# Side-chain changes in a minibinder for lumazine synthase

The target is 6,7-dimethyl-8-ribityllumazine synthase from Geomicrobium.

Target sequence: MTTIQGSVVGTNKKVAIIKARFNEFITNQLHEGALAILGQHDVQDDHIDTIVVPGAVEIVYAAKQAVESGHYDGVITIGAVIRGETPHFDYVCNIVSSGITQLNTRENSNCPVVFGVITTNTNEEAIARTGIKHDNQGSAAARAVLEMINLDVKQHSTALM

Starting minibinder: SDEAGIAAAEKMLEENPELKALFDELREKSGLDALFQDFLKAGTDQFKVAKASAKIKAAVEAQGDEETEELHFKFMTALLEVFSKNQ

In silico complex, binder last:
């Protein structure tokens, strides 16, 4: 039995962060959590680009552009959708999740896009996700993108050629 | 300016009595006067508020007092509610 897992080493990795402004009190805290983790794992500040979009719906478009640019090893998406603030809560959640899924499953994908968009039913749940009573979800997304950047399933297969 | 930020933050607190009560109680309970003064300088700029809030969060966590941590959570929730109304 073989276990394959990416490390969290960020040395020389280039990362795009797509940050929605809607609910920016929350998304700014998620962003700070992500930046702290990227720095802790040796991602240089000049290797991190933050791309700001109006709301969670626009994240997919900007993430697609970041992926297609060829400049980034991975993409972190950051947004906050709280039920009751928009009459379209379910539509927004579905747009974002479906769009990110498509980016990660397209042919020849080599730039993981991590889902760092929180979706909650209450303000209390959203505050908790910024690292007060629970882990900061932006920090979790940063760890995940580094692990996915470094995941090398194909190297194991290529070694048999 | 710092003065403009403080004036805007004080106006927001005066207009939101529940938030002001939590702010005053948390500041007194935690004893983090310098950090709360820096927080006021951020005014209502949500990017600057988030950066100042991160420093207060770290200091509250270092104190390890459950009552202060719960008060901090209530304050942050009330602050989010105020910012959400202005969207």
């Amino acid at each position: 039995m073989t276990t394959i897992q990416g490390s969290v080493v960020g040395t020389n990795k280039k990362v795009a962060i797509i940050k929605a402004r809607f609910n920016e009190f929350i998304t700014n805290q998620l962003h700070e959590g992500a930046l702290a983790i990227l720095g802790q794992h040796d991602v240089q500040d000049d290797h991190i680009d933050t791309i700001v979009v109006p709301g969670a719906v626009e994240i997919v478009y900007a993430a697609k552009q970041a992926v297609e640019s060829g400049h980034y090893d991975g993409v972190i998406t950051i947004g906050a959708v709280i039920r009751g603030e928009t009459p379209h809560f379910d539509y927004v959640c579905n747009i974002v999740s479906s769009g990110i899924t498509q980016l990660n499953t397209r042919e020849n994908s080599n730039c993981p896009v991590v889902f760092g968009v929180i979706t909650t039913n209450t303000n209390e749940e959203a505050i908790a996700r910024t690292g007060i009573k629970h882990d900061n979800q932006g920090s979790a997304a940063a760890r995940a993108v580094l692990e996915m950047i470094n995941l090398d399933v194909k190297q194991h297969s290529t070694a048999l050629m | 300016s710092d003065e403009a930020g403080i004036a805007a933050a004080e106006k927001m607190l005066e207009e939101n009595p529940e938030l002001k009560a939590l702010f005053d109680e948390l500041r007194e309970k935690s004893g983090l006067d310098a950090l709360f003064q820096d927080f006021l300088k951020a005014g209502t700029d949500q990017f600057k508020v988030a950066k100042a809030s991160a420093k207060i969060k770290a200091a509250v966590e270092a104190q390890g007092d459950e009552e202060t941590e719960e008060l901090h959570f209530k304050f942050m929730t009330a602050l989010l509610e105020v910012f959400s109304k202005n969207q």

Every structure here is a prediction, and every outcome is inferred from those structures, not measured.

## 1. E61W

What happens when E61, on helix 4 of the binder, becomes a bulky tryptophan? Predicted affinity stays about the same, and the starting sequence remains the working design.

The glutamate only grazes target G131, whereas the tryptophan lies against target I132. Elsewhere, binder F47 comes into contact with target N28. An aromatic ring beside an isoleucine is reasonable chemistry, but these added contacts bring no clear benefit, perhaps because the position is peripheral.

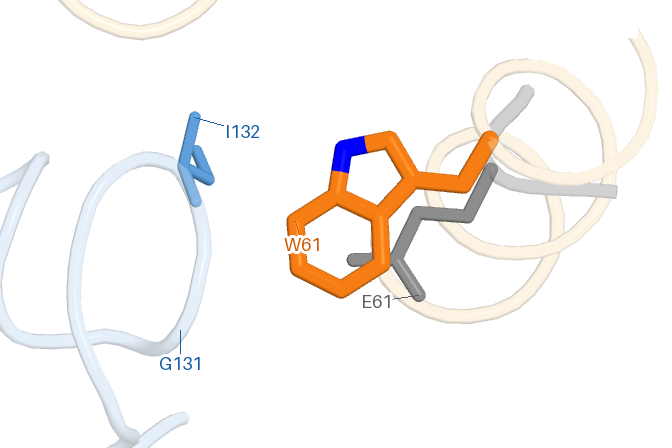
E61W beside target G131 and I132, with the old side chain in gray, the new one in orange and the target's residues in blue. Dashes in these pictures mark polar contacts in a single prediction; some don't hold up in repeat predictions, and the text doesn't count them.

## 2. F73I

On helix 5, can one hydrophobic residue stand in for another, as in F73I? This variant ranks lower than the working design.

The phenylalanine spans a broad patch of the target, from E124, I127 and A128 in a helix to I132 and K133 in the following loop. Isoleucine holds on to the loop residues but loses the helical ones. The likely explanation is that a shorter, branched side chain cannot bridge both surfaces as the flat ring does.

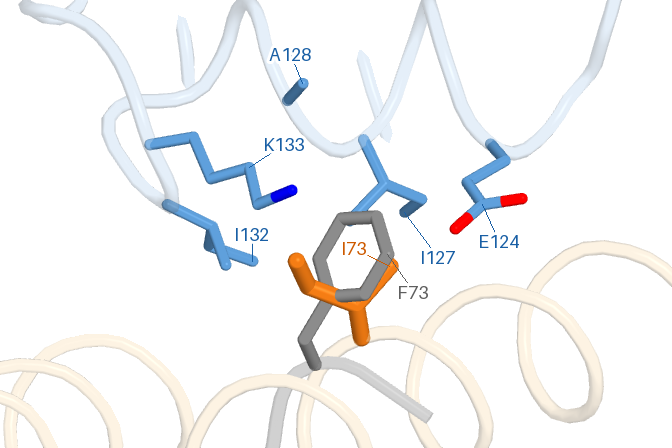
F73I with target E124, I127, A128, I132 and K133.

## 3. F73W

What about a larger ring at the same position, F73W? Predicted affinity decreases, so the binder keeps F73.

Tryptophan still meets target E124, I127, I132 and K133, and it adds a hydrogen bond to the backbone of E124. It loses target A128, however, just as isoleucine does. With both a smaller and a larger replacement falling short, this site appears to select for shape, and an extra hydrogen bond need not compensate for a poorer fit.

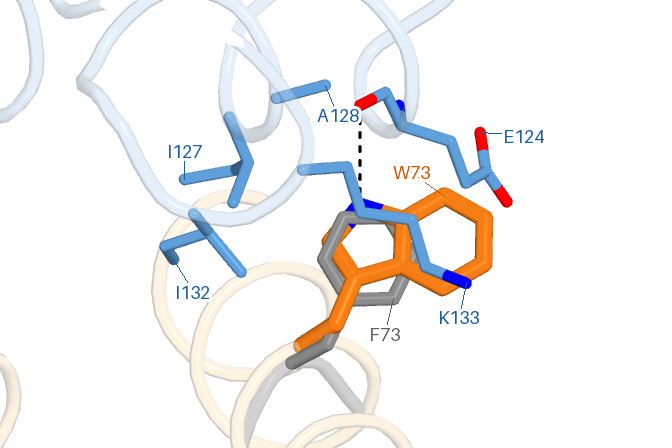
F73W among target E124, I127, A128, I132 and K133.

## 4. Q87E

The binder ends in a loop at Q87, so what does Q87E do by turning that amide into an acid? The modelled interface deteriorates, and the change is dropped.

Glutamine rests against target F22 and hydrogen-bonds with target N23, including its backbone. Glutamate makes no lasting contact with the target, although a backbone hydrogen bond appears between binder Q46 and target N28. The two side chains are nearly the same size, but glutamate is charged and cannot donate a hydrogen bond, which plausibly costs it the hold on this target loop.

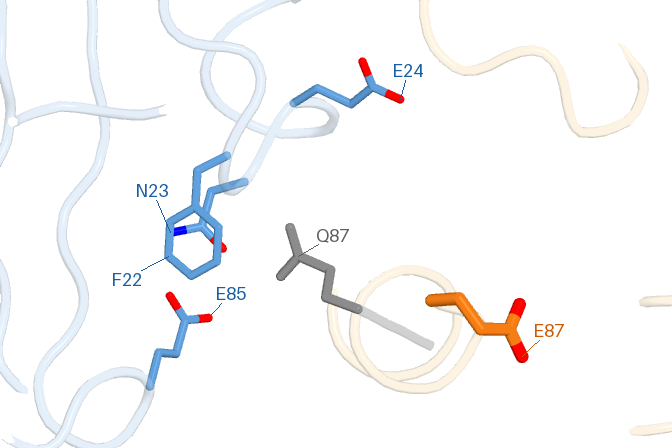
Q87E near target F22, N23, E24 and E85.

## 5. K57Y

Suppose the lysine at position 57 of helix 4 becomes tyrosine: where does K57Y rank? It comes out about level with the working design and is not carried forward.

The lysine already leans on target I132. Tyrosine preserves that contact, extends it to target G131 and forms a hydrogen bond with the glycine's backbone. Binder F47 again meets target N28. As with E61W, more contact along this target loop does not translate into a better prediction.

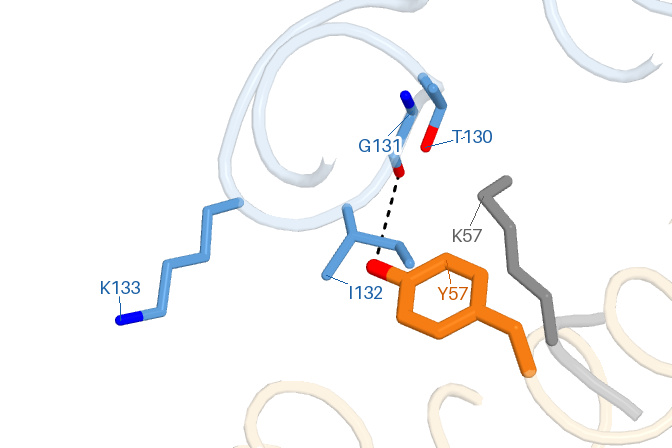
K57Y alongside the target stretch from T130 to K133.

## 6. H72Q

How does the complex respond to H72Q, which swaps a ring on helix 5 for a flexible amide? Its predicted stability is essentially unchanged, and the working design keeps H72.

Histidine touches target I132, while glutamine finds no consistent partner. Meanwhile, binder A50 shifts from target N28 to F25, and binder F47 takes up contact with N28. Either the histidine contributes little or these rearrangements offset its loss; this variant cannot distinguish the two.

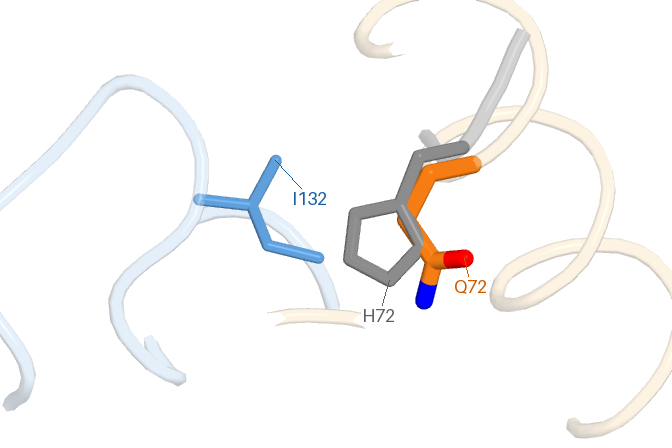
H72Q and target I132.

## 7. L80I

Leucine and isoleucine have the same atoms, so what should we expect from L80I on helix 5? The variant ranks far lower, and L80 stays.

The leucine sits among target F25, I26, N123 and I127, joining two segments that are distant in sequence. With isoleucine, the prediction no longer places the binder reliably, so there are no new contacts to interpret. Moving the branch closer to the backbone may spoil a close fit in this largely hydrophobic site.

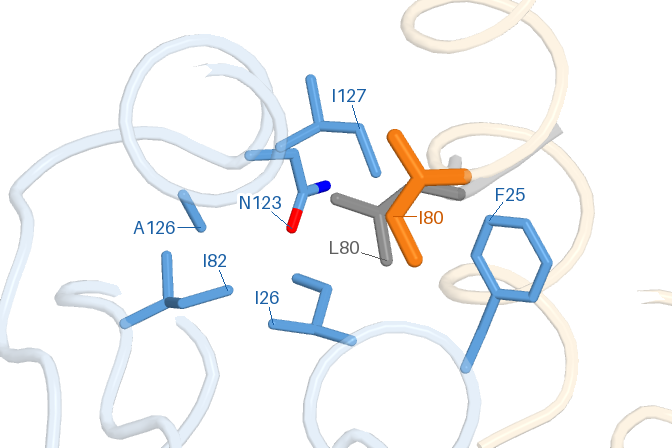
L80I with target F25, I26, I82, N123, A126 and I127.

## 8. Q87Y

Back at the binder's last residue, how does the aromatic change Q87Y fare? It is inferior by the score and is set aside.

Tyrosine might seem a natural partner for target F22, but it settles against no target residue. Glutamine's contact with F22 and its hydrogen bonds to target N23 all disappear. Since neutral tyrosine falls short along with glutamate, charge cannot be the whole explanation at this position. The size and hydrogen-bonding geometry of the amide probably matter.

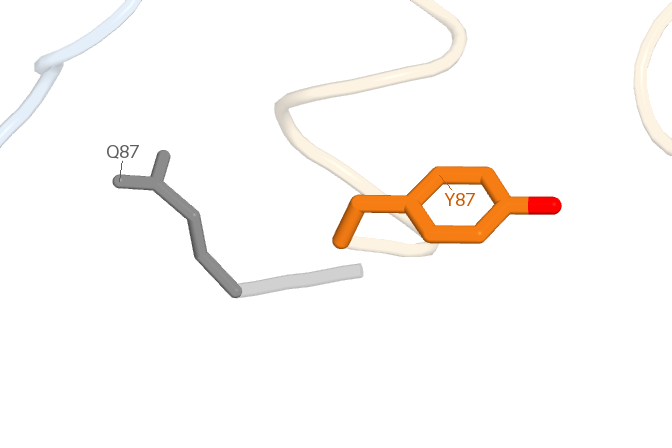
Q87Y, with the old binder laid onto the new pose and no target residue close enough to be drawn.

## 9. T77M

What follows when T77M puts a longer, nonpolar side chain on helix 5? The change is predicted to destabilize the complex, so the threonine remains.

Threonine contacts target E124, and methionine reaches both E124 and I127. Locally that looks like a gain, but binder V49 loses target F25 and binder Q87 loses target F22. The added bulk may nudge the binder out of its seat, a reason to judge any change across the whole interface.

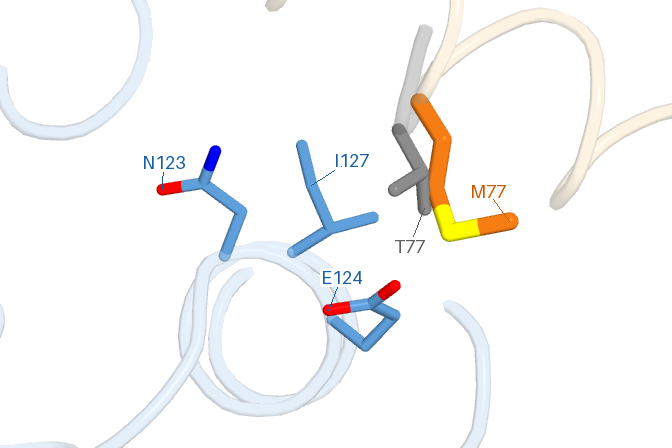
T77M next to target N123, E124 and I127.

## 10. A50V

On helix 4, what is the effect of enlarging an alanine with A50V? Predicted affinity increases, and this variant becomes the working design.

Alanine reaches only target N28. Valine contacts F25, N28 and Q29, which lie along one face of a target helix. Its extra methyl groups seem to fill spare room, covering part of the aromatic residue as well as its polar neighbours.

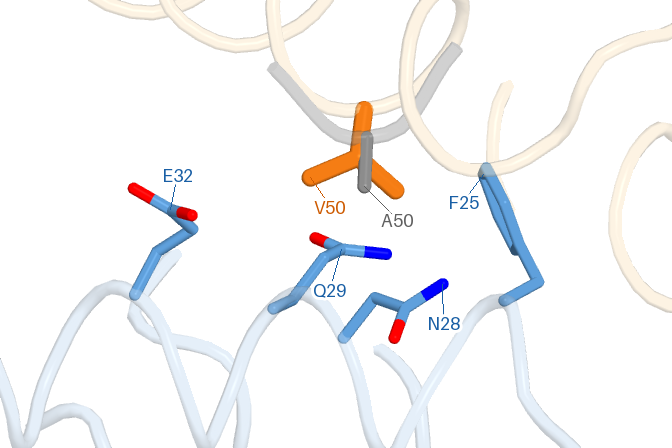
A50V facing target F25, N28, Q29 and E32.

## 11. S84Q

With V50 in place, what comes of S84Q, a longer polar residue near the end of helix 5? The modelled interface improves, and Q84 joins V50 in the working design.

Serine, which hydrogen-bonds to target E85 in the starting complex, only brushes target N23 in the A50V design. Glutamine reaches target N123 and forms a hydrogen bond there. Farther away, binder K51 settles against target E32. The longer reach to a polar partner is the most direct explanation for the gain.

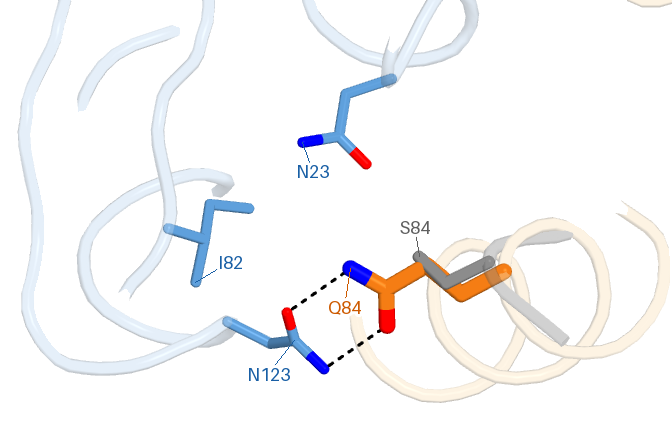
S84Q with target N23, I82 and N123.

## 12. L80M

How does position 80 take an unbranched, flexible side chain, as in L80M? Predicted affinity decreases sharply, and the working design retains its leucine.

Methionine touches the same target residues as leucine: F25, I26, N123 and I127. The visible losses are at binder Q87, which gives up target F22 and a hydrogen bond to N23. The local contacts do not explain so large a drop. Taken with L80I, the result suggests that the site depends on leucine's particular shape.

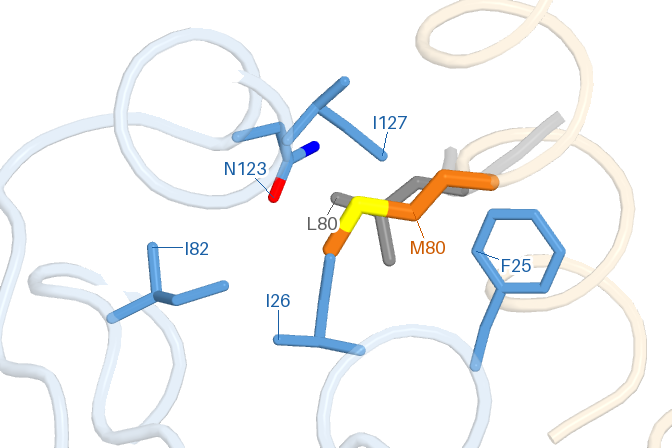
L80M amid target F25, I26, I82, N123 and I127.

## 13. S53V

What if S53V replaces a small polar residue on helix 4 with a hydrophobic one? The variant ranks higher, so the working design now carries A50V+S53V+S84Q.

Serine has no persistent contact with the target, whereas valine meets target F25, a residue already flanked by binder V49, M76, L79, L80 and F83. Binder Q46 loses its hydrogen bond to the backbone of F25, and binder K51 no longer presses against target E32, though their salt bridge remains. Burying the aromatic ring more fully appears to outweigh both losses.

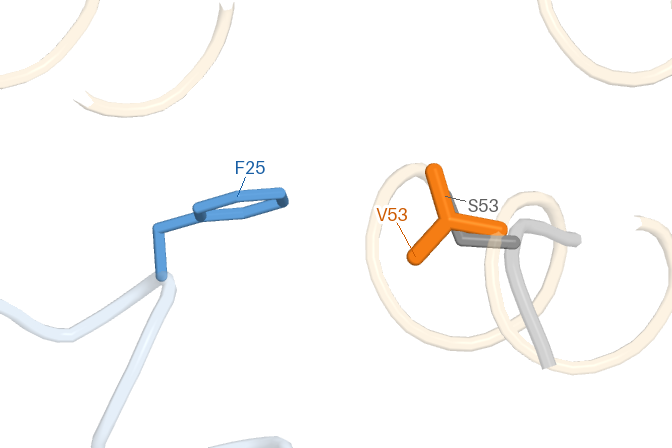
S53V beside target F25.

## 14. M76Q

Methionine and glutamine are similar in length, so how does M76Q on helix 5 compare? It ranks below the working design and is not kept.

Methionine lies against target F25, I127 and I132, all hydrophobic. Glutamine keeps the isoleucines and gains a hydrogen bond to target Q29, but it loses F25. That bond probably cannot repay the lost aromatic contact and the cost of placing an amide in nonpolar surroundings.

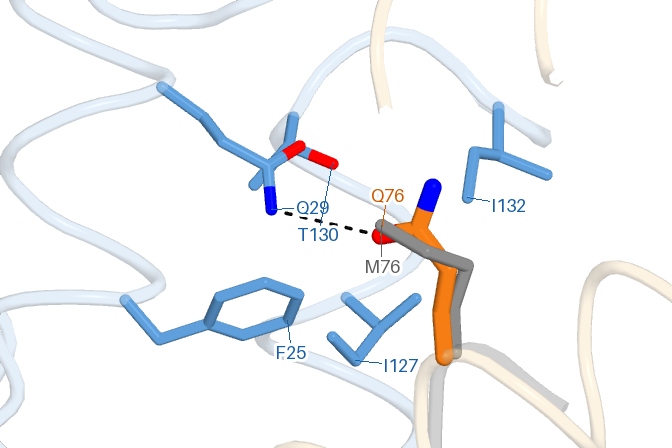
M76Q with target F25, Q29, I127, T130 and I132.

## 15. M76I

And if the same position stays hydrophobic, with M76I? The modelled interface deteriorates greatly, and M76 is retained.

Isoleucine contacts target F25, I127 and I132 just as methionine does, so the identity of its partners does not account for the result. One possibility is that unbranched methionine can bend between these residues, while isoleucine crowds its bulk near the helix backbone. Together with M76Q, this points to a need for both flexibility and nonpolar character.

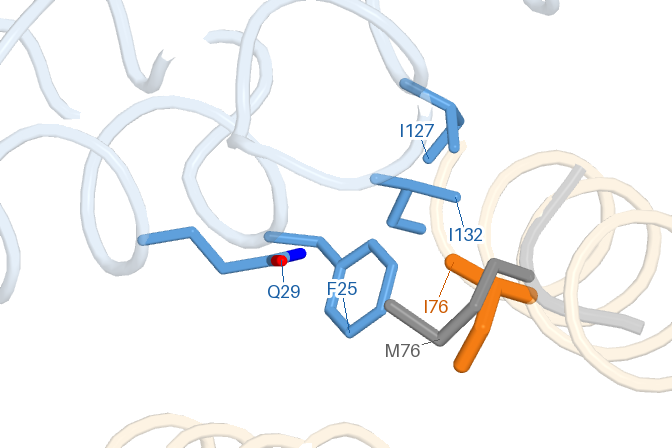
M76I with target F25, Q29, I127 and I132.

## The resulting design and what the target wants

The best design overall is A50V+S53V+S84Q, which ranks far higher than the start and has a confidently predicted interface.

Final sequence: SDEAGIAAAEKMLEENPELKALFDELREKSGLDALFQDFLKAGTDQFKVVKAVAKIKAAVEAQGDEETEELHFKFMTALLEVFQKNQ

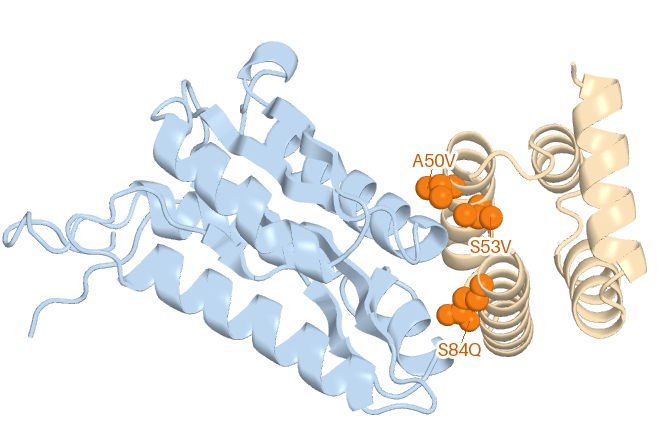
The whole final complex, with the target in pale blue, the binder in pale orange and the side chains changed by A50V+S53V+S84Q as orange spheres.

The predictions favor a binder whose helices 4 and 5 enclose target F25 and cover the adjoining hydrophobic surface of I26, I127 and I132. On helix 5, they prefer leucine at 80, flexible methionine at 76 and a phenylalanine at 73 that spans the target's helix and loop. On helix 4, they prefer compact valines at 50 and 53, set against the target helix bearing F25, N28 and Q29.

Around this core, the models favor glutamines at binder positions 84 and 87, which hydrogen-bond to target N123 and N23 respectively. Salt bridges join binder K51 to target E32 and binder E70 to target K133, although no variant tests their worth. Binder positions 57, 61 and 72 appear indifferent to the changes tried.

The predictions argue most strongly against isoleucine at binder position 76 or 80 and methionine at 80, conservative as those swaps look. They also disfavor an amide at 76, resizing the side chain at 73, methionine at 77, and an acid or aromatic ring at 87. On this target, the shape and placement of a side chain seem to matter more than how many neighbours it touches.